# Mutating a helical minibinder against a DUF4920 protein

The target is a DUF4920 domain-containing protein from Bacteroidota, and the sequence used here may cover just one domain of it.

Target sequence: MKKISFLFIIAASFIACNNLTQSEETQETVAGRYGDSTWTTEVALTGEEMMDSLAANDSVYVTVSGNIKAACQAKGCWMSMDIAGNEMFVKFKDYSFFVPKNSAEHNATIRGWAYLDTVSVKDQLEYAKDAEATKEEINAITAPKIELTFTAEGVIID

The site combines a helix and the loop after it (M51 to D58), a stretch from D82 to N86, the strand residues L116 and T118, and a segment from P144 to L148. The binder is a 64-residue miniprotein that faces it with two helices.

Starting binder: GLTIAELEEMMEELEEEYFNFMERRKAGGLKEYSEEDKEFLRYFRATYLPLMTKYEKKKKEKQQ

Predicted structure:
């Protein structure tokens, strides 16, 4: 019958240990489903198949998988992915969901629209700031560019 | 094969063609795309996308 003694001792030690084990590193899981993710990854195209479709079409509605290279450090409102050797800028439809800021290096499957987009200097600078770009990288942004872009309805991160 | 600088030049030339196309459409009142407009856009995508892929591959190889 050591419940009362155990409670008194554990209260001091357990709270300290529990607080240490409940640090921020154990609270967030990146793997998960974000946005409209009721679809399955089994229908994913390869990145090469998506790129072939874009050559023929202004936009393509696809499911595709790739590695996340960066995520917005402000609120997780965009990310970039490696798709068939290309860096693809991924934004979320209507800003209706976000991904974890520590999503980089995870594999993800996304569904939505792929297209080529014109990105203004203003928008490029905003994205560079959110990506924590160096001063050298920021100073190189002087003209609009065309980017491979994806508007995702949902994201499944592994 | 093509160097990074040569790929950048080719991509910049195509981008200039694209932005000129868009400016001409603005000047003309932004009507629906004609068949000629659609042909230009297909040409642009079919030419630009392979260059972009080659460019990004070479940039990664240089960074390794």
């Amino acid at each position: 019958m050591k419940k009362i003694s155990f409670l008194f001792i554990i209260a001091a030690s357990f709270i300290a240990c529990n607080n240490l084990t409940q640090s921020e590193e154990t609270q967030e899981t990146v793997a998960g489903r974000y946005g409209d993710s009721t679809w399955t990854t089994e229908v994913a195209l390869t990145g090469e198949e998506m790129m072939d479709s874009l050559a023929a079409n202004d936009s393509v509605y696809v499911t595709v998988s790739g590695n996340i290279k960066a995520a917005c450090q402000a609120k997780g409102c965009w990310m970039s992915m490696d798709i068939a050797g290309n860096e693809m800028f991924v934004k979320f439809k209507d800003y209706s969901f976000f991904v974890p800021k520590n999503s980089a290096e995870h594999n993800a499957t996304i569904r939505g629209w792929a297209y080529l987009d014109t990105v203004s200097v203003k928008d490029q600078l905003e994205y560079a700031k959110d990506a924590e770009a160096t001063k050298e990288e920021i100073n190189a942004i002087t003209a609009p560019k065309i980017e491979l872009t994806f508007t995702a309805e949902g994201v499944i991160i592994d | 094969g093509l160097t990074i600088a040569e790929l950048e030049e080719m991509m910049e030339e195509l981008e200039e063609e694209y932005f000129n196309f868009m400016e001409r459409r603005k000047a003309g009142g932004l009507k629906e795309y004609s068949e000629e407009d659609k042909e230009f856009l297909r040409y642009f995508r079919a030419t630009y996308l392979p260059l972009m892929t080659k460019y990004e591959k070479k940039k990664k190889e240089k960074q390794q």

All structures and binding effects here come from computation, and none is a laboratory measurement. At each step, a script mutates the best binder so far, called the reference.

## Step 1: T53S and E56R

Q: What do T53S and E56R do on helix 2?

A: Predicted affinity is lower. S53 keeps threonine's hydrogen bond to the target's N86. R56 still rests against N86, but its backbone hydrogen bond moves from the target's E87 to G85, while binder K60 loses its own bond to G85. The two positive side chains may be competing for one spot.

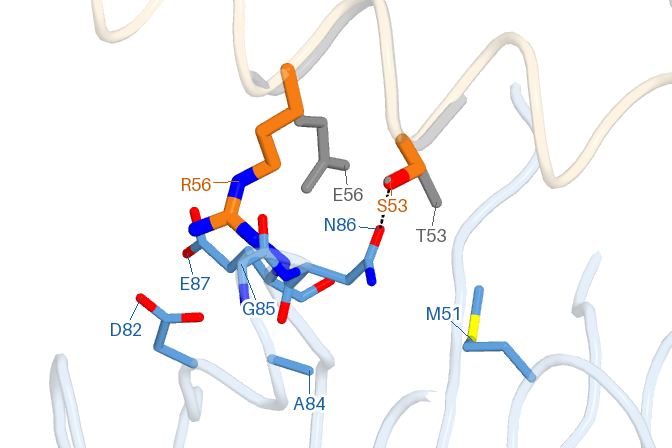
E56R and T53S near target G85, N86 and E87, with old side chains gray, new ones orange and target residues blue. The close-ups each come from a single predicted structure, whose polar contacts are dashed; the text counts only contacts that most of the models share.

## Step 2: F19L and R42Q

Q: How does the binder fare with F19L and R42Q?

A: It ranks worse. On helix 1, F19 lies across the target's T118, P144 and I146, whereas the smaller leucine reaches only P144. On helix 2, position 42 merely grazes the target either way, so lost ring packing is the likelier cause.

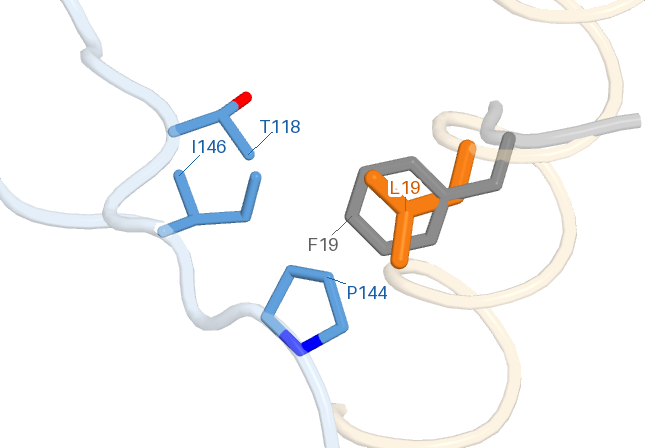
F19L beside target T118, P144 and I146.

## Step 3: R45H and M52H

Q: What happens when R45H and M52H put two histidines on helix 2?

A: The predicted effect is strongly negative, and no reliable binding pose emerges. In the reference, R45 hydrogen-bonds to the backbone of target L54, A56 and N57 and forms a salt bridge with D58, while M52 packs against target N86 and L148. Histidine, shorter and mostly uncharged, probably struggles in both roles.

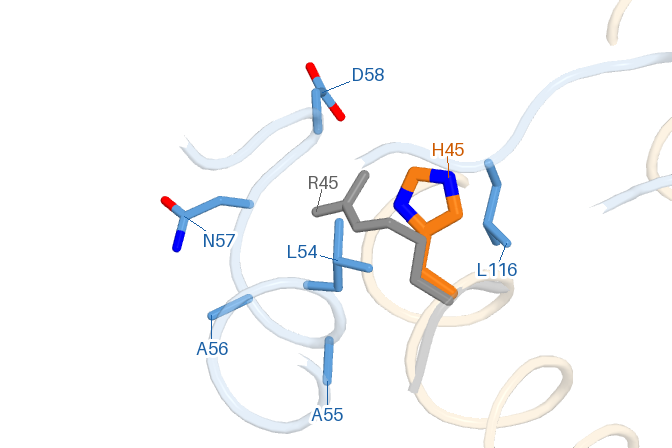
R45H laid onto the reference pose, near target L54 to D58.

## Step 4: E15R and L41I

Q: Where do E15R and L41I leave the design?

A: The modelled interaction gets weaker. Position 15 on helix 1 still packs against target I146, and position 41 still brushes target D58. Binder R45 loses its hydrogen bond to the target's A56 backbone, though the contacts don't reveal which mutation is responsible.

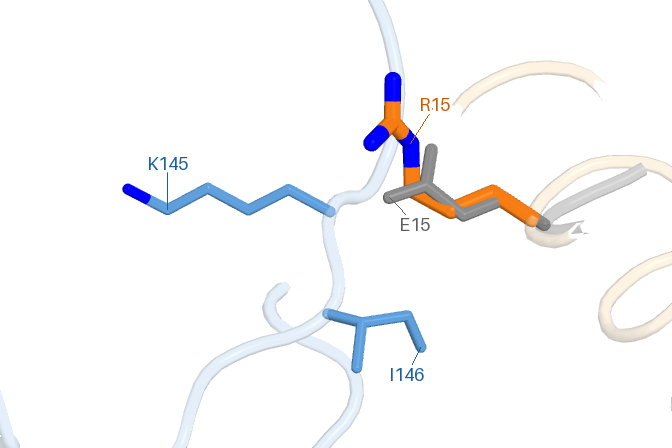
E15R beside target K145 and I146.

## Step 5: F19Y and R42S

Q: What comes of F19Y with R42S?

A: The variant ranks worse. Like leucine, Y19 retains target P144 but loses T118 and I146, while S42 stays peripheral. A ring alone seems insufficient, and this patch may suit phenylalanine's particular shape and nonpolar tip.

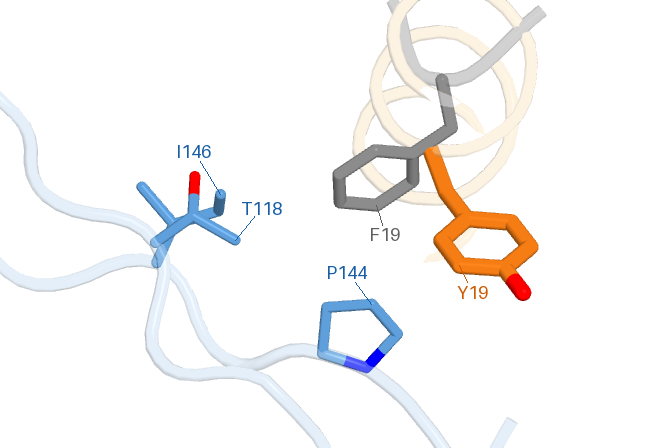
F19Y beside target T118, P144 and I146.

## Step 6: R42M and K60R

Q: How do R42M and K60R affect the interface?

A: Predicted affinity is about the same, so the reference stays. M42 skims target A55 and A56 as arginine does. Late in helix 2, R60 gives up lysine's salt bridge to target D82, but keeps the G85 backbone bond and adds packing there, perhaps an even trade.

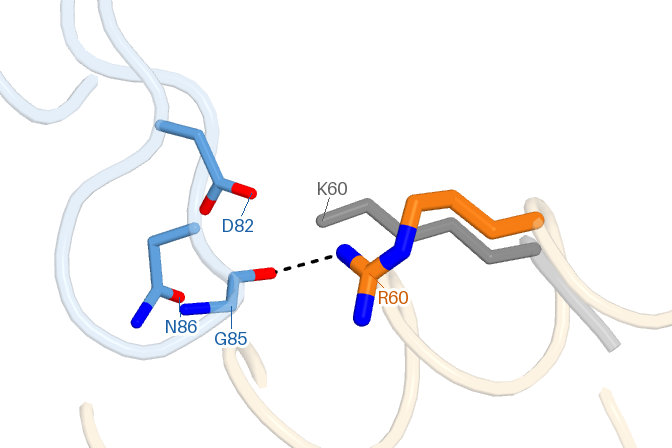
K60R near target D82, G85 and N86.

## Step 7: R45F and L49M

Q: What follows from R45F and L49M, one helical turn apart?

A: The design ranks far worse, with no dependable pose. Phenylalanine's side chain cannot supply R45's hydrogen bonds or charge. L49 normally nestles among the target's M51, L54, A55 and L116, and flexible methionine may fill that nonpolar hollow less neatly.

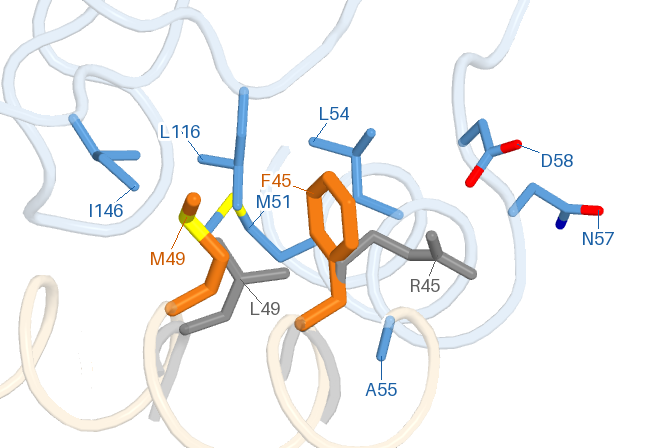
R45F and L49M laid onto the reference pose, near target M51, L54, A55, D58 and L116.

## Step 8: E15W and R45W

Q: What do the tryptophans of E15W and R45W bring?

A: Predicted affinity is much lower, and the binder's placement becomes uncertain. E15W adds bulk where glutamate meets target I146. R45W removes the positive charge that suits target D58 and the nearby backbone oxygens, plausibly the greater cost.

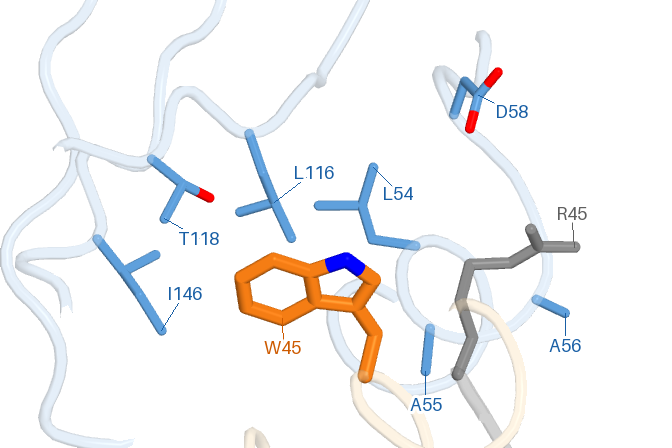
R45W with target L54, A55, A56 and D58.

## Step 9: L49W and K60S

Q: How does L49W work alongside K60S?

A: The modelled interaction gets much weaker, and no convincing complex forms. Tryptophan may overfill leucine's hollow by target L54 and L116, while serine lacks lysine's reach and charge for target D82. Either could contribute.

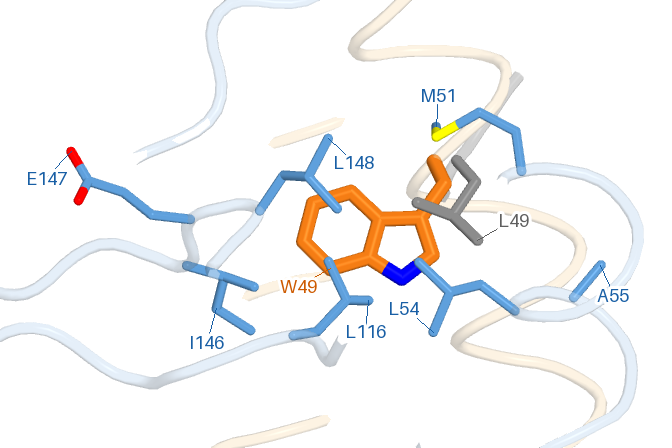
L49W laid onto the reference pose, near target M51, L54, A55 and L116.

## Step 10: E15L and L49A

Q: What is the result of E15L and L49A?

A: The predicted effect is sharply negative, without a trustworthy pose. Alanine would leave much of L49's hollow empty, and E15L removes a polar group beside target I146. Together with the methionine and tryptophan variants, this suggests a close fit at position 49, although each carries a second mutation.

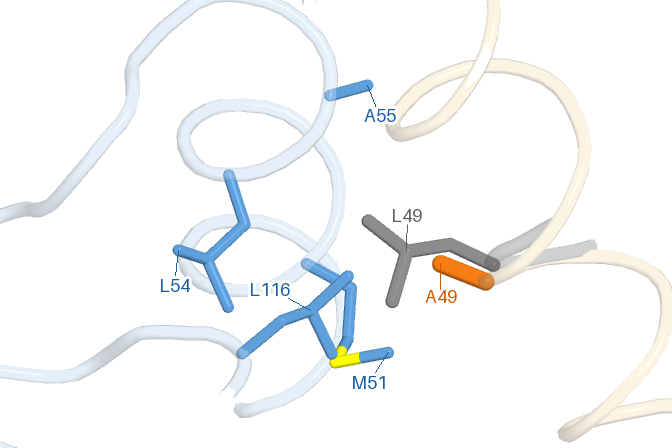
L49A laid onto the reference pose, among target M51, L54, A55 and L116.

## Step 11: M22L and Y48F

Q: What about M22L on helix 1 and Y48F on helix 2?

A: This pair ranks far worse and leaves the pose unresolved. M22 has no stable target contact, and Y48 packs against target I146, which phenylalanine could also do. Those contacts don't explain the drop, though the missing hydroxyl or altered packing within the binder might.

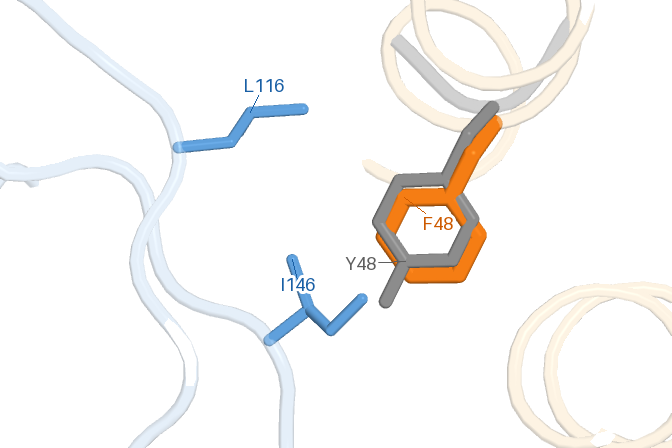
Y48F laid onto the reference pose, beside target L116 and I146.

## Step 12: L49M and K60Y

Q: How does L49M fare when paired with K60Y?

A: Predicted affinity is far lower, with no reliable placement. Binder R45 is intact this time, adding to the suspicion that methionine fits poorly against target L54 and L116. But tyrosine also removes the charge facing target D82, so the cause remains open.

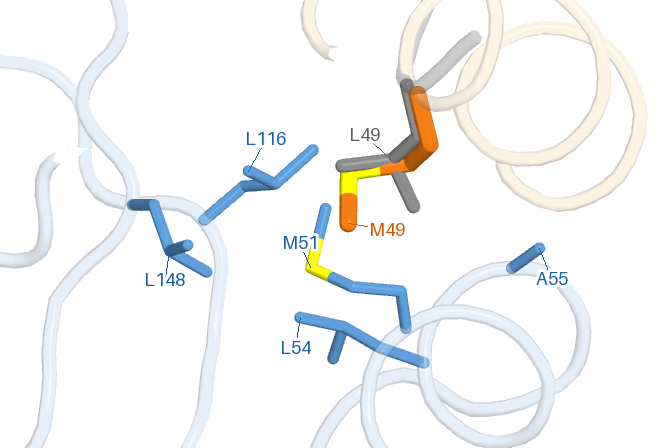
L49M among target M51, L54, A55, L116 and L148.

## Step 13: F44M and R45M

Q: What do the adjacent methionines of F44M and R45M do?

A: The modelled interaction weakens greatly, and the pose is again uncertain. F44 only grazes target L116 and I146. M45 offers a long side chain without arginine's polar tip, which appears important: every R45 replacement so far accompanies a large drop, albeit never as a lone mutation.

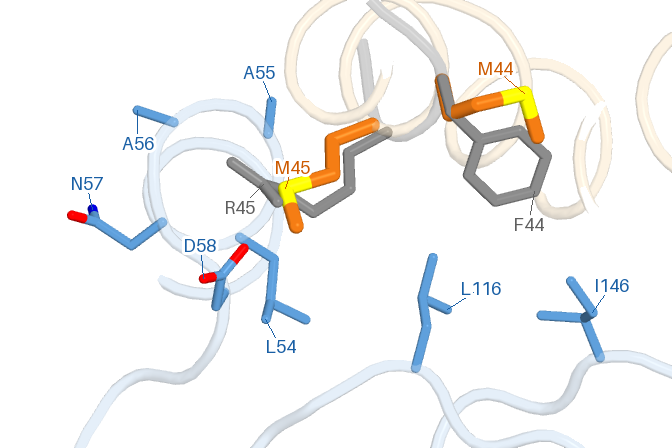
F44M and R45M laid onto the reference pose, near target L54 to D58, L116 and I146.

## Step 14: P50A and E56N

Q: What changes with P50A and E56N on helix 2?

A: Predicted affinity is higher, and this becomes the reference. N56 hydrogen-bonds to target N86, replacing glutamate's packing there and its bond to the E87 backbone. Elsewhere, binder E15 and Y48 gain hydrogen bonds to the target's I146 backbone, and binder R45 now packs against target L116.

Position 50 has no lasting target contact, but proline distorts helices, so alanine may let helix 2 sit better. The two contributions can't be separated.

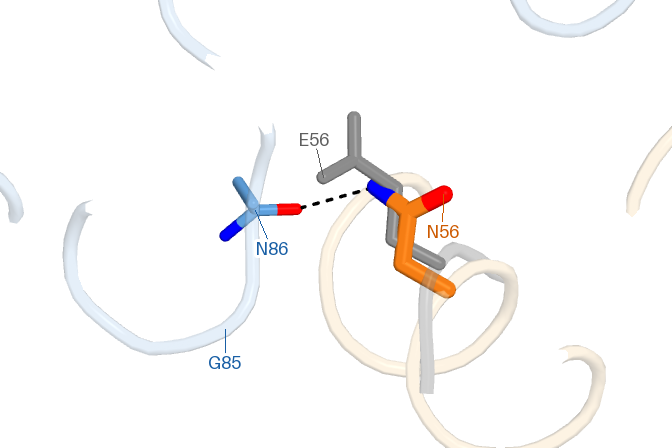
E56N beside target G85 and N86, with the old binder laid onto the new pose.

## Step 15: R42H and Y55E

Q: How does the reference respond to R42H and Y55E?

A: It ranks much worse. H42 packs more closely against target A55 and A56, binder Y33 and M52 pick up target D58 and M51 respectively, and position 55 stays clear of the target. However, binder E15 loses its hold on target I146, and binder R45 stops packing against target D58. The binder may have shifted at the expense of more valuable contacts.

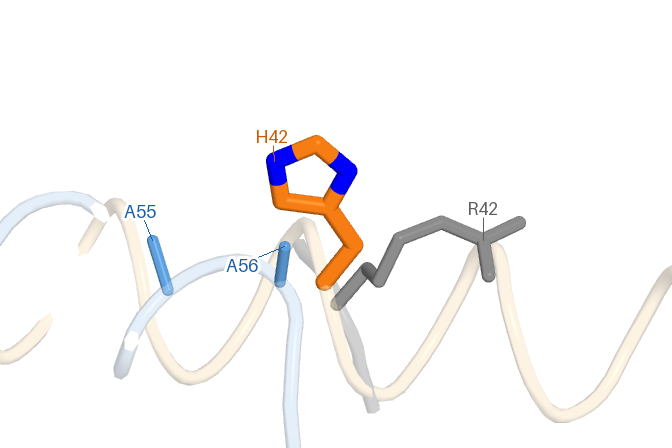
R42H beside target A55 and A56.

## Step 16: E13D and K60R

Q: What does K60R do in combination with E13D?

A: The predicted effect is roughly neutral, and neither mutation is kept. Position 13 on helix 1 has no persistent target contact. R60 again swaps the salt bridge with target D82 for packing against G85, suggesting that either long, positive side chain can serve.

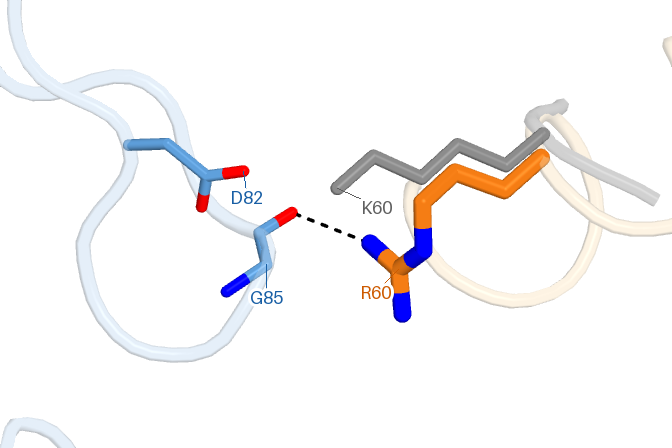
K60R near target D82 and G85.

## Step 17: L2P and E8K

Q: What do L2P in the opening loop and E8K on helix 1 do?

A: The design ranks better and becomes the reference. Neither position touches the target consistently, before or after, so contacts don't account for the gain. An indirect effect through the binder's shape or charge is possible.

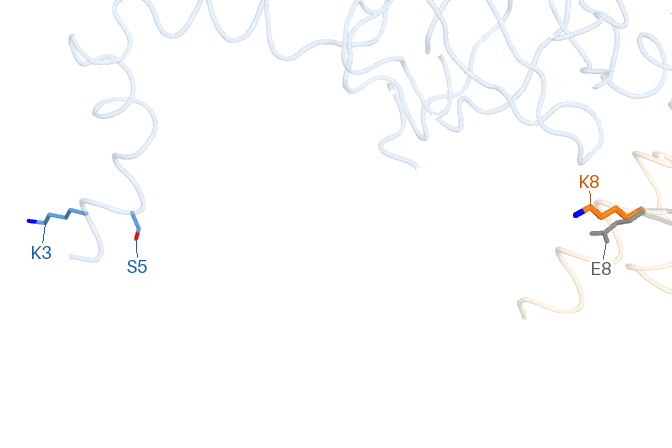
E8K with target K3 and S5.

## The resulting design

The overall best carries L2P, E8K, P50A and E56N. It ranks better than the start, and its interface is predicted with confidence.

Final binder: GPTIAELKEMMEELEEEYFNFMERRKAGGLKEYSEEDKEFLRYFRATYLALMTKYNKKKKEKQQ

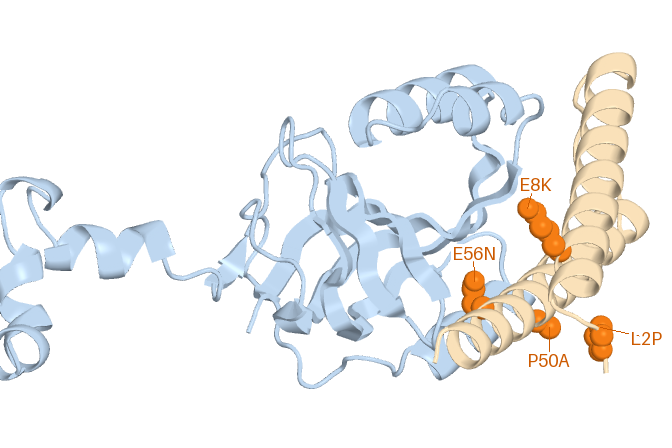
The final complex, with the target pale blue, the binder pale orange and side chains changed from the start as orange spheres.

## What this target wants

The predictions favor arginine at binder position 45, engaging the target's D58 and L54 to N57 backbone, and leucine at 49 in the neighboring hollow. Around target I146, they favor binder F19 for packing and E15 and Y48 for backbone hydrogen bonds, with Y18 and F44 adding nonpolar contact.

At target N86, the preferred arrangement has binder M52 packing and the small polar T53 and N56 hydrogen-bonding. Binder position 60 suits lysine or arginine beside target G85, and the best design has no proline at 50.

Since the mutations come in pairs, individual effects are inferences. Even so, the predictions argue against replacing binder R45, reshaping L49 or F19, dropping the charge at 60, or assuming that a conservative swap such as Y48F is harmless.